# Shaping a nanobody against a GreA/GreB-family protein

The target is a Micrococcales protein containing the C-terminal domain of the GreA/GreB transcription elongation factors. The binder is a 121-residue nanobody.

Target sequence: MEDVVEKIWMTPTALQRLQEELAELTRGGAQSSARARELRGLIEHAEVAAKPDDGRVEPGMQVSVRFESTGREATFLLGSRALAGLDPTVEVDVYSADSPLGRALVGSTVGSTVTFTPPAGQQRVSVLAAVPFA

Starting nanobody: QVQLQESGGGLVQAGGSLRLSCAASGRTDSIHVMGWFRQAPGTEREFVAAILKIGGTTYYADSVKGRFTISIDKAKNTVYLQMNSLKPEDTAVYYCAAASGGRSARGRFYWGQGTQVTVSS

Folding the sequences together gives this model.
């Protein structure tokens, strides 16, 4: 039975860049460094497959939302900004899954409304679309 | 840029059927999902149905599940909403919607102008 291990979604290019950095550190004799340990953890838990096409929001999805208080709409990749930054072909806005909005969105489905509480007060957000990012 | 044009709205008796169409034009090859929302007076715009362009997966609001069917003609970039067993509560302006996506910063969400559906008792 596998322990609960949180997977970290990233693009295949981002994973390749992490692997290249670890290889460079190892050649330089820094294989026991804190960075090398961090990289091994990221690589070990990496998930590069497209997410299921089921309308459920999770990291690795492009999500469109409407902020109900203002009517403003946003479309973004839900994931890690640092990891997405390793892939120069990712030009879409990236919102952190660990942000208050990101945490409220994970696990929701297209057509639902979620709430979250930024410093300015509670907001309602409608999920308009969630599609696998590829 | 994507433009969405709805058609097929109108007046129908309760229990009747109506079929909405929405044609997408412009840079349609970047569209990943199309769907429908609706808004009755004094209410928030609410989700009705959506379909993913490539895989054909469909989503429905609980209030319409079993009565409405969404479909897509990929060659025409046209989505359809077959509405059966209509109720007065389905009365609303129905808006077509589309989301573009991919790796470009040009990923956006688009709305049509809306088409009125009125279901009389």
């Amino acid at each position: 039975m596998e322990d609960v291990v949180e997977k970290i979604w990233m693009t295949p290019t981002a994973l390749q860049r992490l692997q290249e950095e670890l290889a460079e550190l190892t050649r330089g004799g820094a294989q026991s460094s804190a960075r090398a340990r961090e990289l091994r953890g990221l690589i070990e838990h990496a998930e590069v497959a497209a997410k299921p096409d089921d309308g459920r929001v999770e990291p690795g999805m492009q999500v469109s939302v409407r902020f109900e208080s203002t009517g403003r709409e946003a479309t973004f990749l839900l994931g890690s900004r640092a990891l997405a930054g390793l892939d120069p072909t990712v030009e879409v806005d990236v919102y952190s899954a660990d942000s208050p909005l990101g945490r409220a969105l994970v696990g929701s489905t297209v057509g639902s409304t979620v709430t979250f509480t930024p410093p300015a007060g509670q907001q309602r957000v409608s999920v308009l679309a969630a599609v696998p990012f590829a | 840029q994507v433009q969405l044009q709805e058609s097929g709205g109108g007046l129908v008796q309760a229990g009747g059927s109506l079929r909405l169409s929405c044609a997408a034009s412009g840079r349609t090859d970047s569209i990943h999902v199309m769907g429908w929302f609706r808004q009755a007076p004094g209410t928030e715009r609410e989700f009705v149905a959506a379909i993913l362009k490539i895989g054909g997966t469909t989503y429905y609001a609980d209030s319409v599940k079993g009565r409405f069917t969404i479909s897509i003609d990929k060659a025409k970039n046209t989505v359809y909403l077959q509405m059966n067993s209509l109720k007065p509560e389905d009365t609303a302006v129905y808006y077509c919607a589309a989301a573009s996506g991919g790796r470009s910063a040009r990923g956006r969400f688009y709305w049509g102008q809306g088409t009125q559906v009125t279901v009389s008792s």

The site is a surface of target strands, including Q62, S64, T75, L128, A129 and V131. Around it lie loops bearing the acidic D53, D54 and E91, and the tail residues F133 and A134. Residues are numbered sequentially along each chain, not by an antibody scheme.

All structures and binding outcomes here are predictions from modelled interfaces, not measurements. Each round changes the working design, the best one so far, and is compared with it.

## Round 1: G107L

Binder G107, in CDR3, only grazes target T75. With leucine there, the complex is predicted to be more stable, and G107L is carried forward.

L107 packs against target Q62, T75 and V131, and its backbone hydrogen-bonds to Q62. The pose shifts, and binder R103 loses its salt bridge with target D87. Leucine probably helps by covering strand surface that glycine, with no side chain, leaves bare.

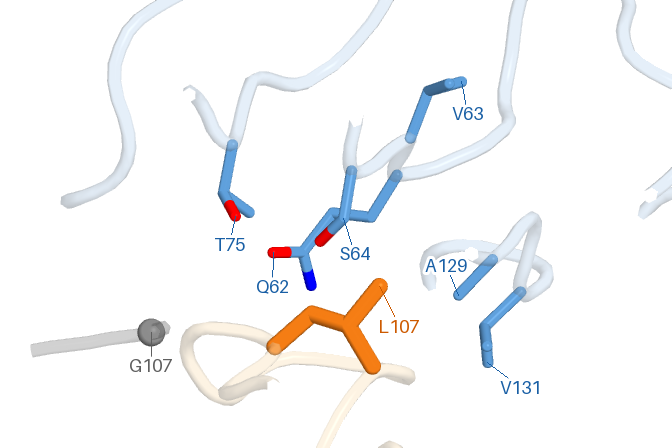
G107L near target Q62, T75 and V131, with the old side chain gray, the new one orange and target residues blue. The close-ups each come from a single predicted structure, whose polar contacts are dashed; a bond that most other predictions lack is treated as absent in the text.

## Round 2: S104Y

In the same loop, binder S104 makes only glancing contact with target F133. Tyrosine is predicted to stabilize the complex and joins the working design.

Y104 rests on target F133 and A134 and forms a backbone-to-backbone hydrogen bond with F133. Binder G102 also regains a backbone bond to target Q62 that disappeared in round 1. The gain plausibly comes from holding the target's nonpolar tail against CDR3.

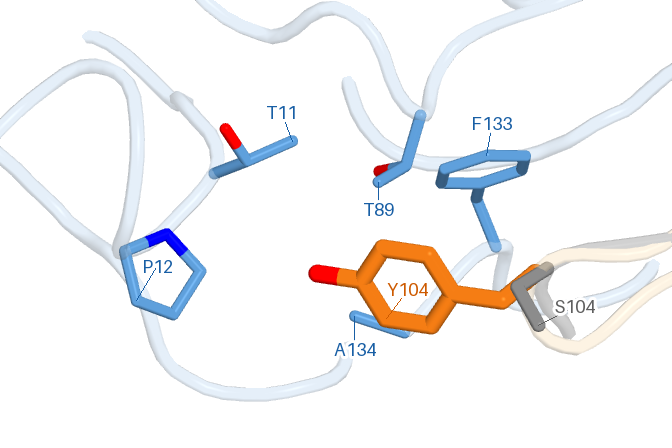
S104Y beside target T89, F133 and A134.

## Round 3: F109Q

Binder F109, late in CDR3, lies against target L128 and A129. Glutamine is predicted to destabilize the complex greatly, so phenylalanine stays.

The variant has no reliable pose from which to read contacts. A flexible, polar amide is probably a poor replacement for a ring on this nonpolar patch.

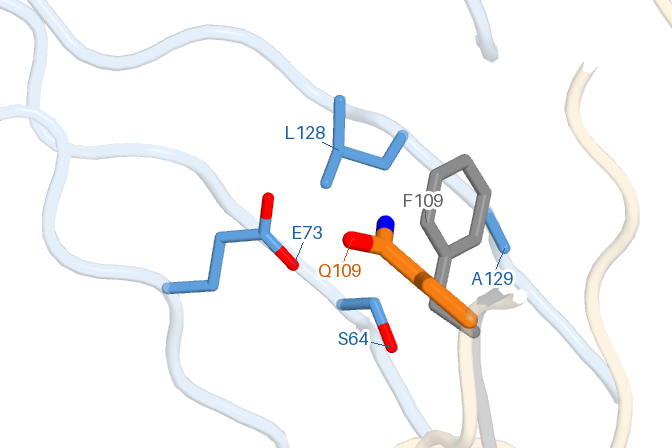
F109Q overlaid on the earlier pose, with target S64, L128 and A129.

## Round 4: G102S

Binder G102 in CDR3 hydrogen-bonds to target Q62 through its backbone. A large destabilization is predicted for serine, and the substitution is dropped.

Again, no convincing pose emerges. Glycine fits tight spaces and adopts backbone angles that other residues resist, and the loop may depend on either property.

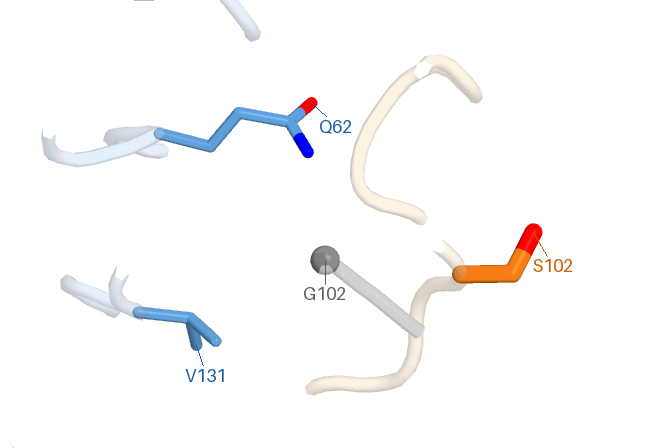
G102S overlaid on the earlier pose, with target Q62 and V131.

## Round 5: A50Q/A105P

Binder A50 in CDR2 just brushes target V110, while A105 in CDR3 makes a backbone hydrogen bond to target Q62. Together, the substitutions are predicted to destabilize the complex severely, and neither is kept.

The model cannot place this variant with confidence. Proline lacks a backbone NH and restricts loop shape, while glutamine may crowd a space suited to alanine. Either could be responsible.

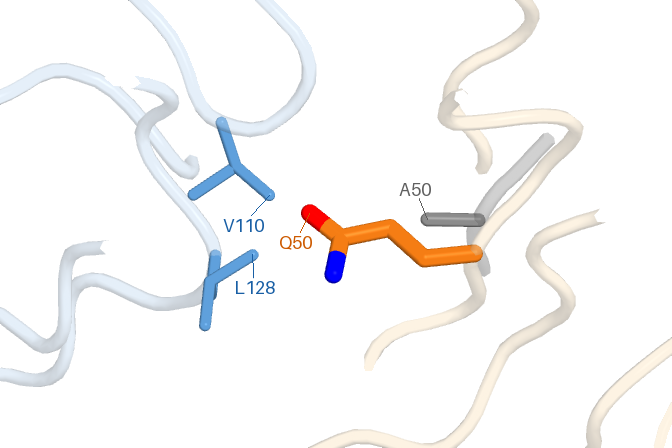
A50Q near target V110 and L128.

## Round 6: L52S/F109W

Binder L52 in CDR2 contacts target D54, and F109 covers target L128 and A129. The pair is predicted to destabilize the complex, leaving the working design unchanged.

S52 scarcely reaches target D53. W109 keeps the packing on L128 and A129 and adds a hydrogen bond to target S64, but the salt bridge from binder E44 to target R124 disappears. The larger ring may displace its surroundings, although its effect cannot be separated from the serine's.

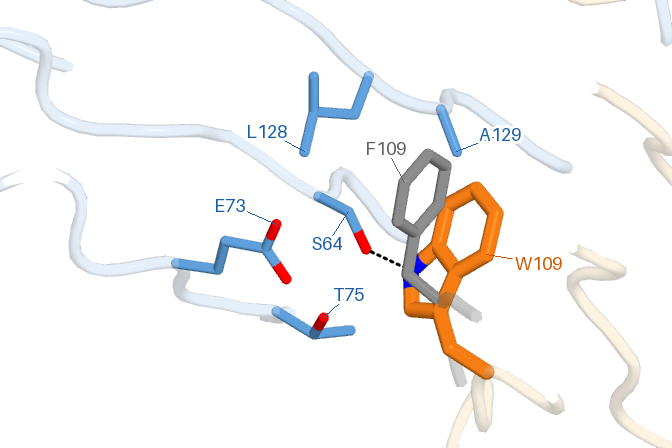
F109W among target S64, E73, L128 and A129.

## Round 7: Y104L

Binder Y104 packs on target F133 and A134, with a backbone bond to F133. The prediction for leucine is a less stable complex, so tyrosine remains.

L104 still touches both residues but lacks the hydrogen bond. Nonpolar contact alone seems insufficient, and backbone pairing with the tail may matter.

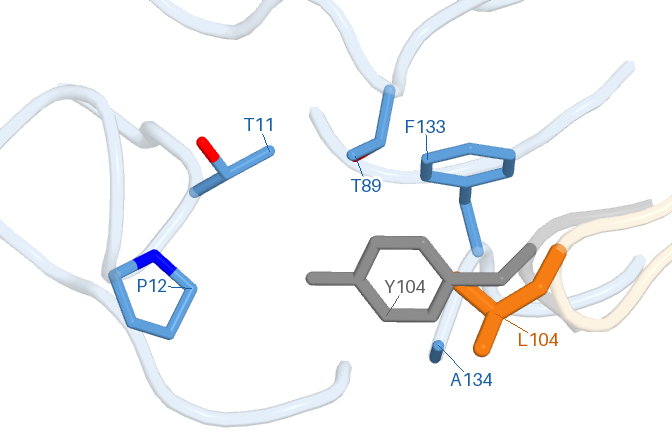
Y104L beside target F133 and A134.

## Round 8: Y104R

Arginine now replaces the same tyrosine on target F133 and A134. Predicted stability is about the same, and the working design keeps Y104.

R104 retains the backbone bond and packing with F133, forms a salt bridge with target D87 and hydrogen-bonds to target T89. Binder R103 gains a backbone bond to target P132. These gains may be offset by losses on the strands, where binder L107 leaves target T75 and binder F109 leaves target A129.

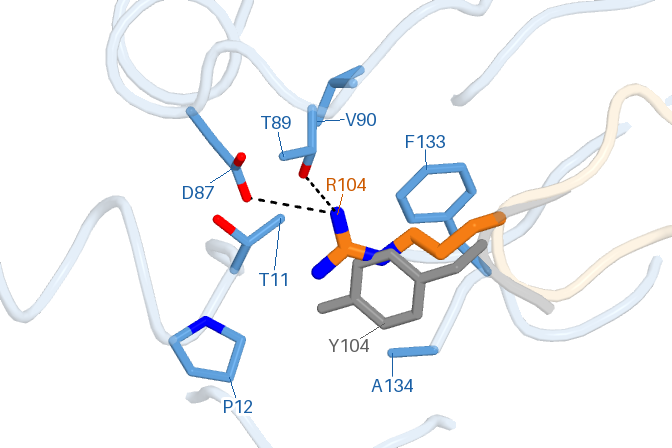
Y104R among target D87, T89, F133 and A134.

## Round 9: Y104A/F109Y

This pair alters binder Y104, on the target's tail, and F109, on target L128 and A129. It is predicted to leave stability essentially unchanged and is not adopted.

A104 touches only target F133, and Y109 only target L128. Position 104 loses its backbone bond, but binder R103 again pairs with target P132. That may supply an anchor the leucine variant lacked, though the two substitutions could also be masking each other's effects.

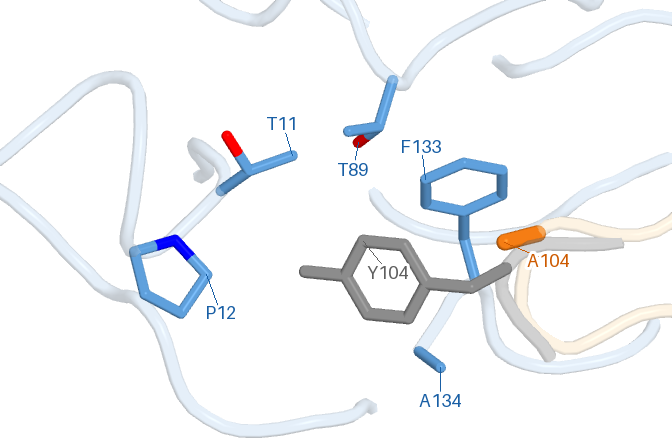
Y104A near target F133 and A134.

## Round 10: L107I

Binder L107 packs against target Q62, V63, T75 and V131, with its backbone bonded to Q62. Its isomer isoleucine is predicted to destabilize the complex sharply and is set aside.

I107 keeps all these contacts and adds target A129, which binder F109 loses. The contacts do not explain so large an effect. Isoleucine branches closer to the backbone, which might strain the loop.

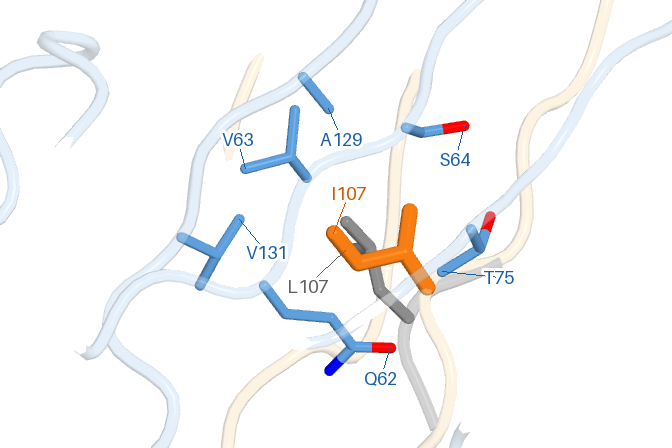
L107I against target Q62, T75, A129 and V131.

## Round 11: L52N

Binder L52 sits against target D54 in an acidic loop. Asparagine is predicted to stabilize the complex, and L52N enters the working design.

N52 itself hardly touches target D53. Binder Y59 trades its hydrogen bond to the target D54 backbone for packing on that residue, and binder F109 now reaches target S64. The contacts offer no clear explanation. An amide may suit the charged surroundings better than leucine, although polar serine gave no net gain when paired with F109W.

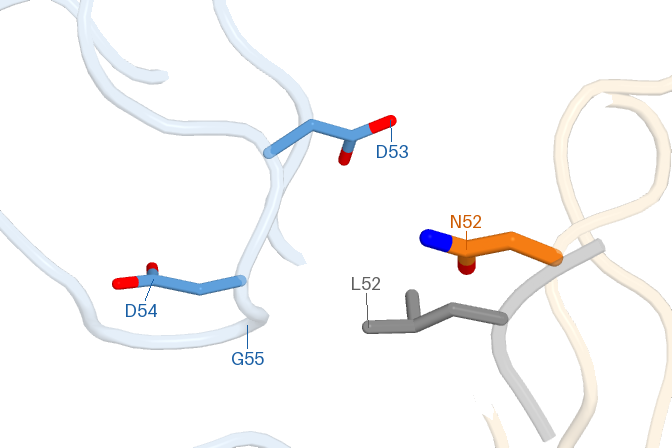
L52N beside target D53, D54 and G55.

## Round 12: R106Y

Binder R106 in CDR3 lies loosely near target Q62, E91, V92 and D93. With tyrosine, the predicted complex is far less stable, so arginine is retained.

Y106 actually makes closer contacts, packing on target E91 and V92 and hydrogen-bonding to the E91 backbone. Binder N52 also gains a hydrogen bond to target D53. The likely cost is the lost positive charge, which can attract E91 and D93 without a fixed salt bridge.

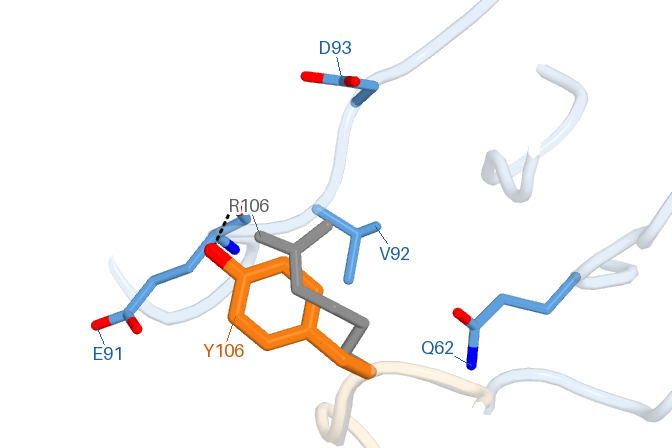
R106Y near target E91, V92 and D93.

## Round 13: H32Y

In CDR1, binder H32 hydrogen-bonds to target D53 and packs on target V131. Tyrosine is predicted to destabilize the complex heavily and is not carried forward.

Y32 touches target Q62 and V131 but loses the D53 bond. The pose shifts, breaking the backbone bonds from binder Y104 to target F133 and from binder A105 to target Q62. The longer side chain probably pushes CDR3 out of position.

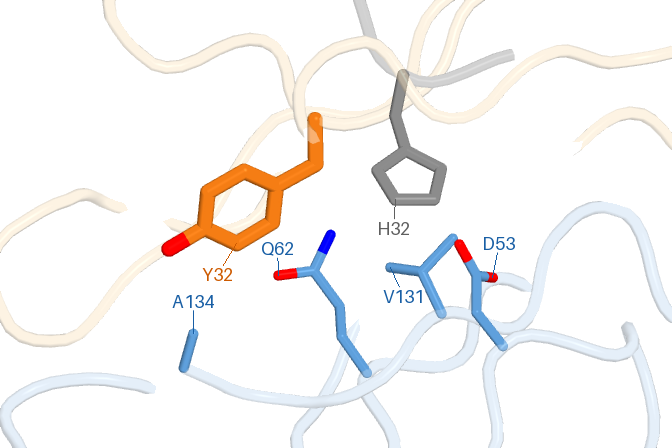
H32Y among target D53, Q62 and V131.

## Round 14: F109S

Binder F109 now spans target S64, L128 and A129. Serine brings a large predicted destabilization, and phenylalanine stays.

S109 keeps only a faint contact with S64. As with glutamine, removing the ring probably leaves the nonpolar patch poorly covered.

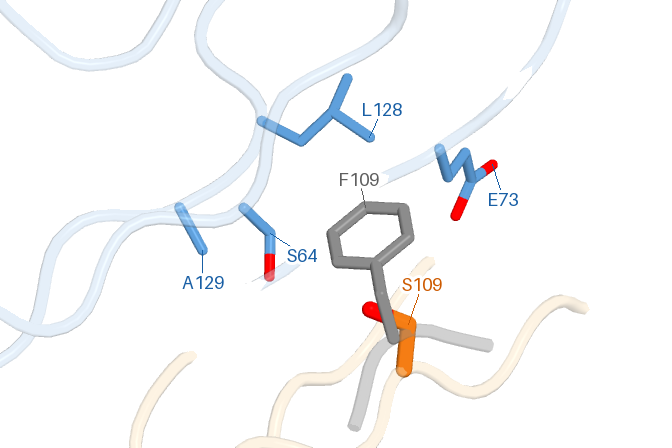
F109S near target S64, L128 and A129.

## Round 15: L107I

This substitution returns with N52 in place, and with binder L107 against target Q62, T75 and V131. It is again predicted to destabilize the complex greatly, and leucine is kept.

This time no dependable pose is found. The same result in both backgrounds suggests that shape matters at position 107, beyond size and hydrophobicity.

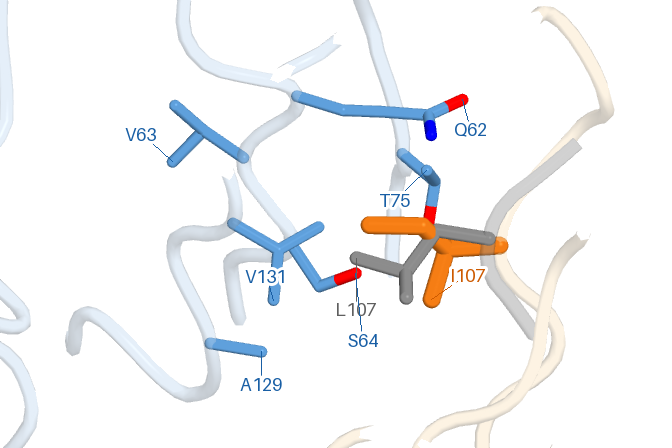
L107I with target Q62, V63, T75 and V131.

## Round 16: G55R/R108E

Neither binder G55 in CDR2 nor R108 in CDR3 has a persistent target contact. The pair is predicted to stabilize the complex, and both substitutions are kept.

R55 packs against target D53, while E108 still has no lasting contact. Hydrogen bonds form from binder N52 to target D53, binder Y59 to the target D54 backbone, and binder R106 to the target E91 backbone. Positive charge plausibly suits the acidic loop, but E108 could help indirectly, so neither substitution can take sole credit.

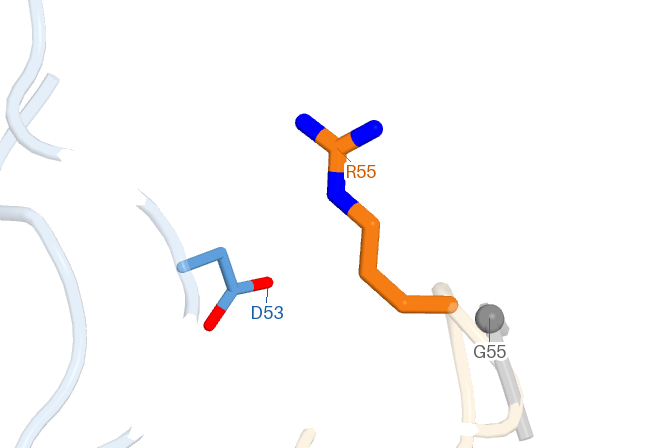
G55R beside target D53.

## The resulting design

The best design overall carries L52N/G55R/S104Y/G107L/R108E. Its predicted complex is far more stable than the starting one, with a confidently modelled interface.

Final nanobody: QVQLQESGGGLVQAGGSLRLSCAASGRTDSIHVMGWFRQAPGTEREFVAAINKIRGTTYYADSVKGRFTISIDKAKNTVYLQMNSLKPEDTAVYYCAAASGGRYARLEFYWGQGTQVTVSS

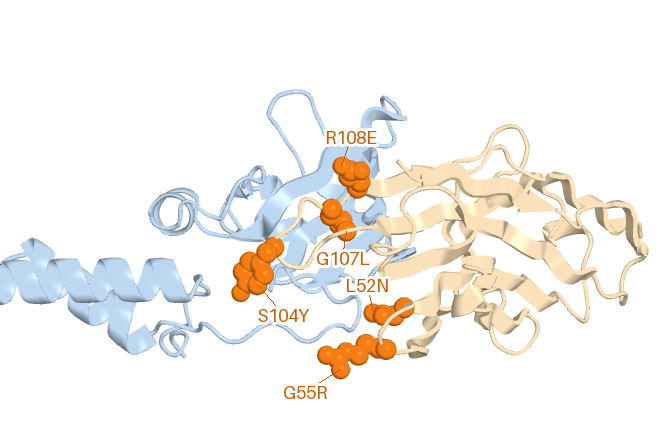
The final complex, with the target pale blue, the binder pale orange and side chains that differ from the start as orange spheres.

## What this target wants from a binder

On the target's strands, the predictions favor well-fitted nonpolar side chains: binder L107 over target Q62, T75 and V131, and binder F109 over target S64, L128 and A129. Framework residues F37 and W111 add packing on target L128. At the target's tail, binder Y104 supplies packing and backbone pairing, with arginine about as good.

Near the acidic loops, the predictions favor polar or positive residues: binder H32 and N52 by target D53, and binder R106 by target E91 and D93. Binder R55 fits this pattern, though it is tested only with E108.

They disfavor isoleucine at binder position 107, glutamine or serine at 109, leucine at 104, and tyrosine at 32 or 106. They also favor leaving binder G102 intact and avoiding A50Q/A105P. Extra contacts alone are a poor guide, since several variants gain them while losing predicted stability.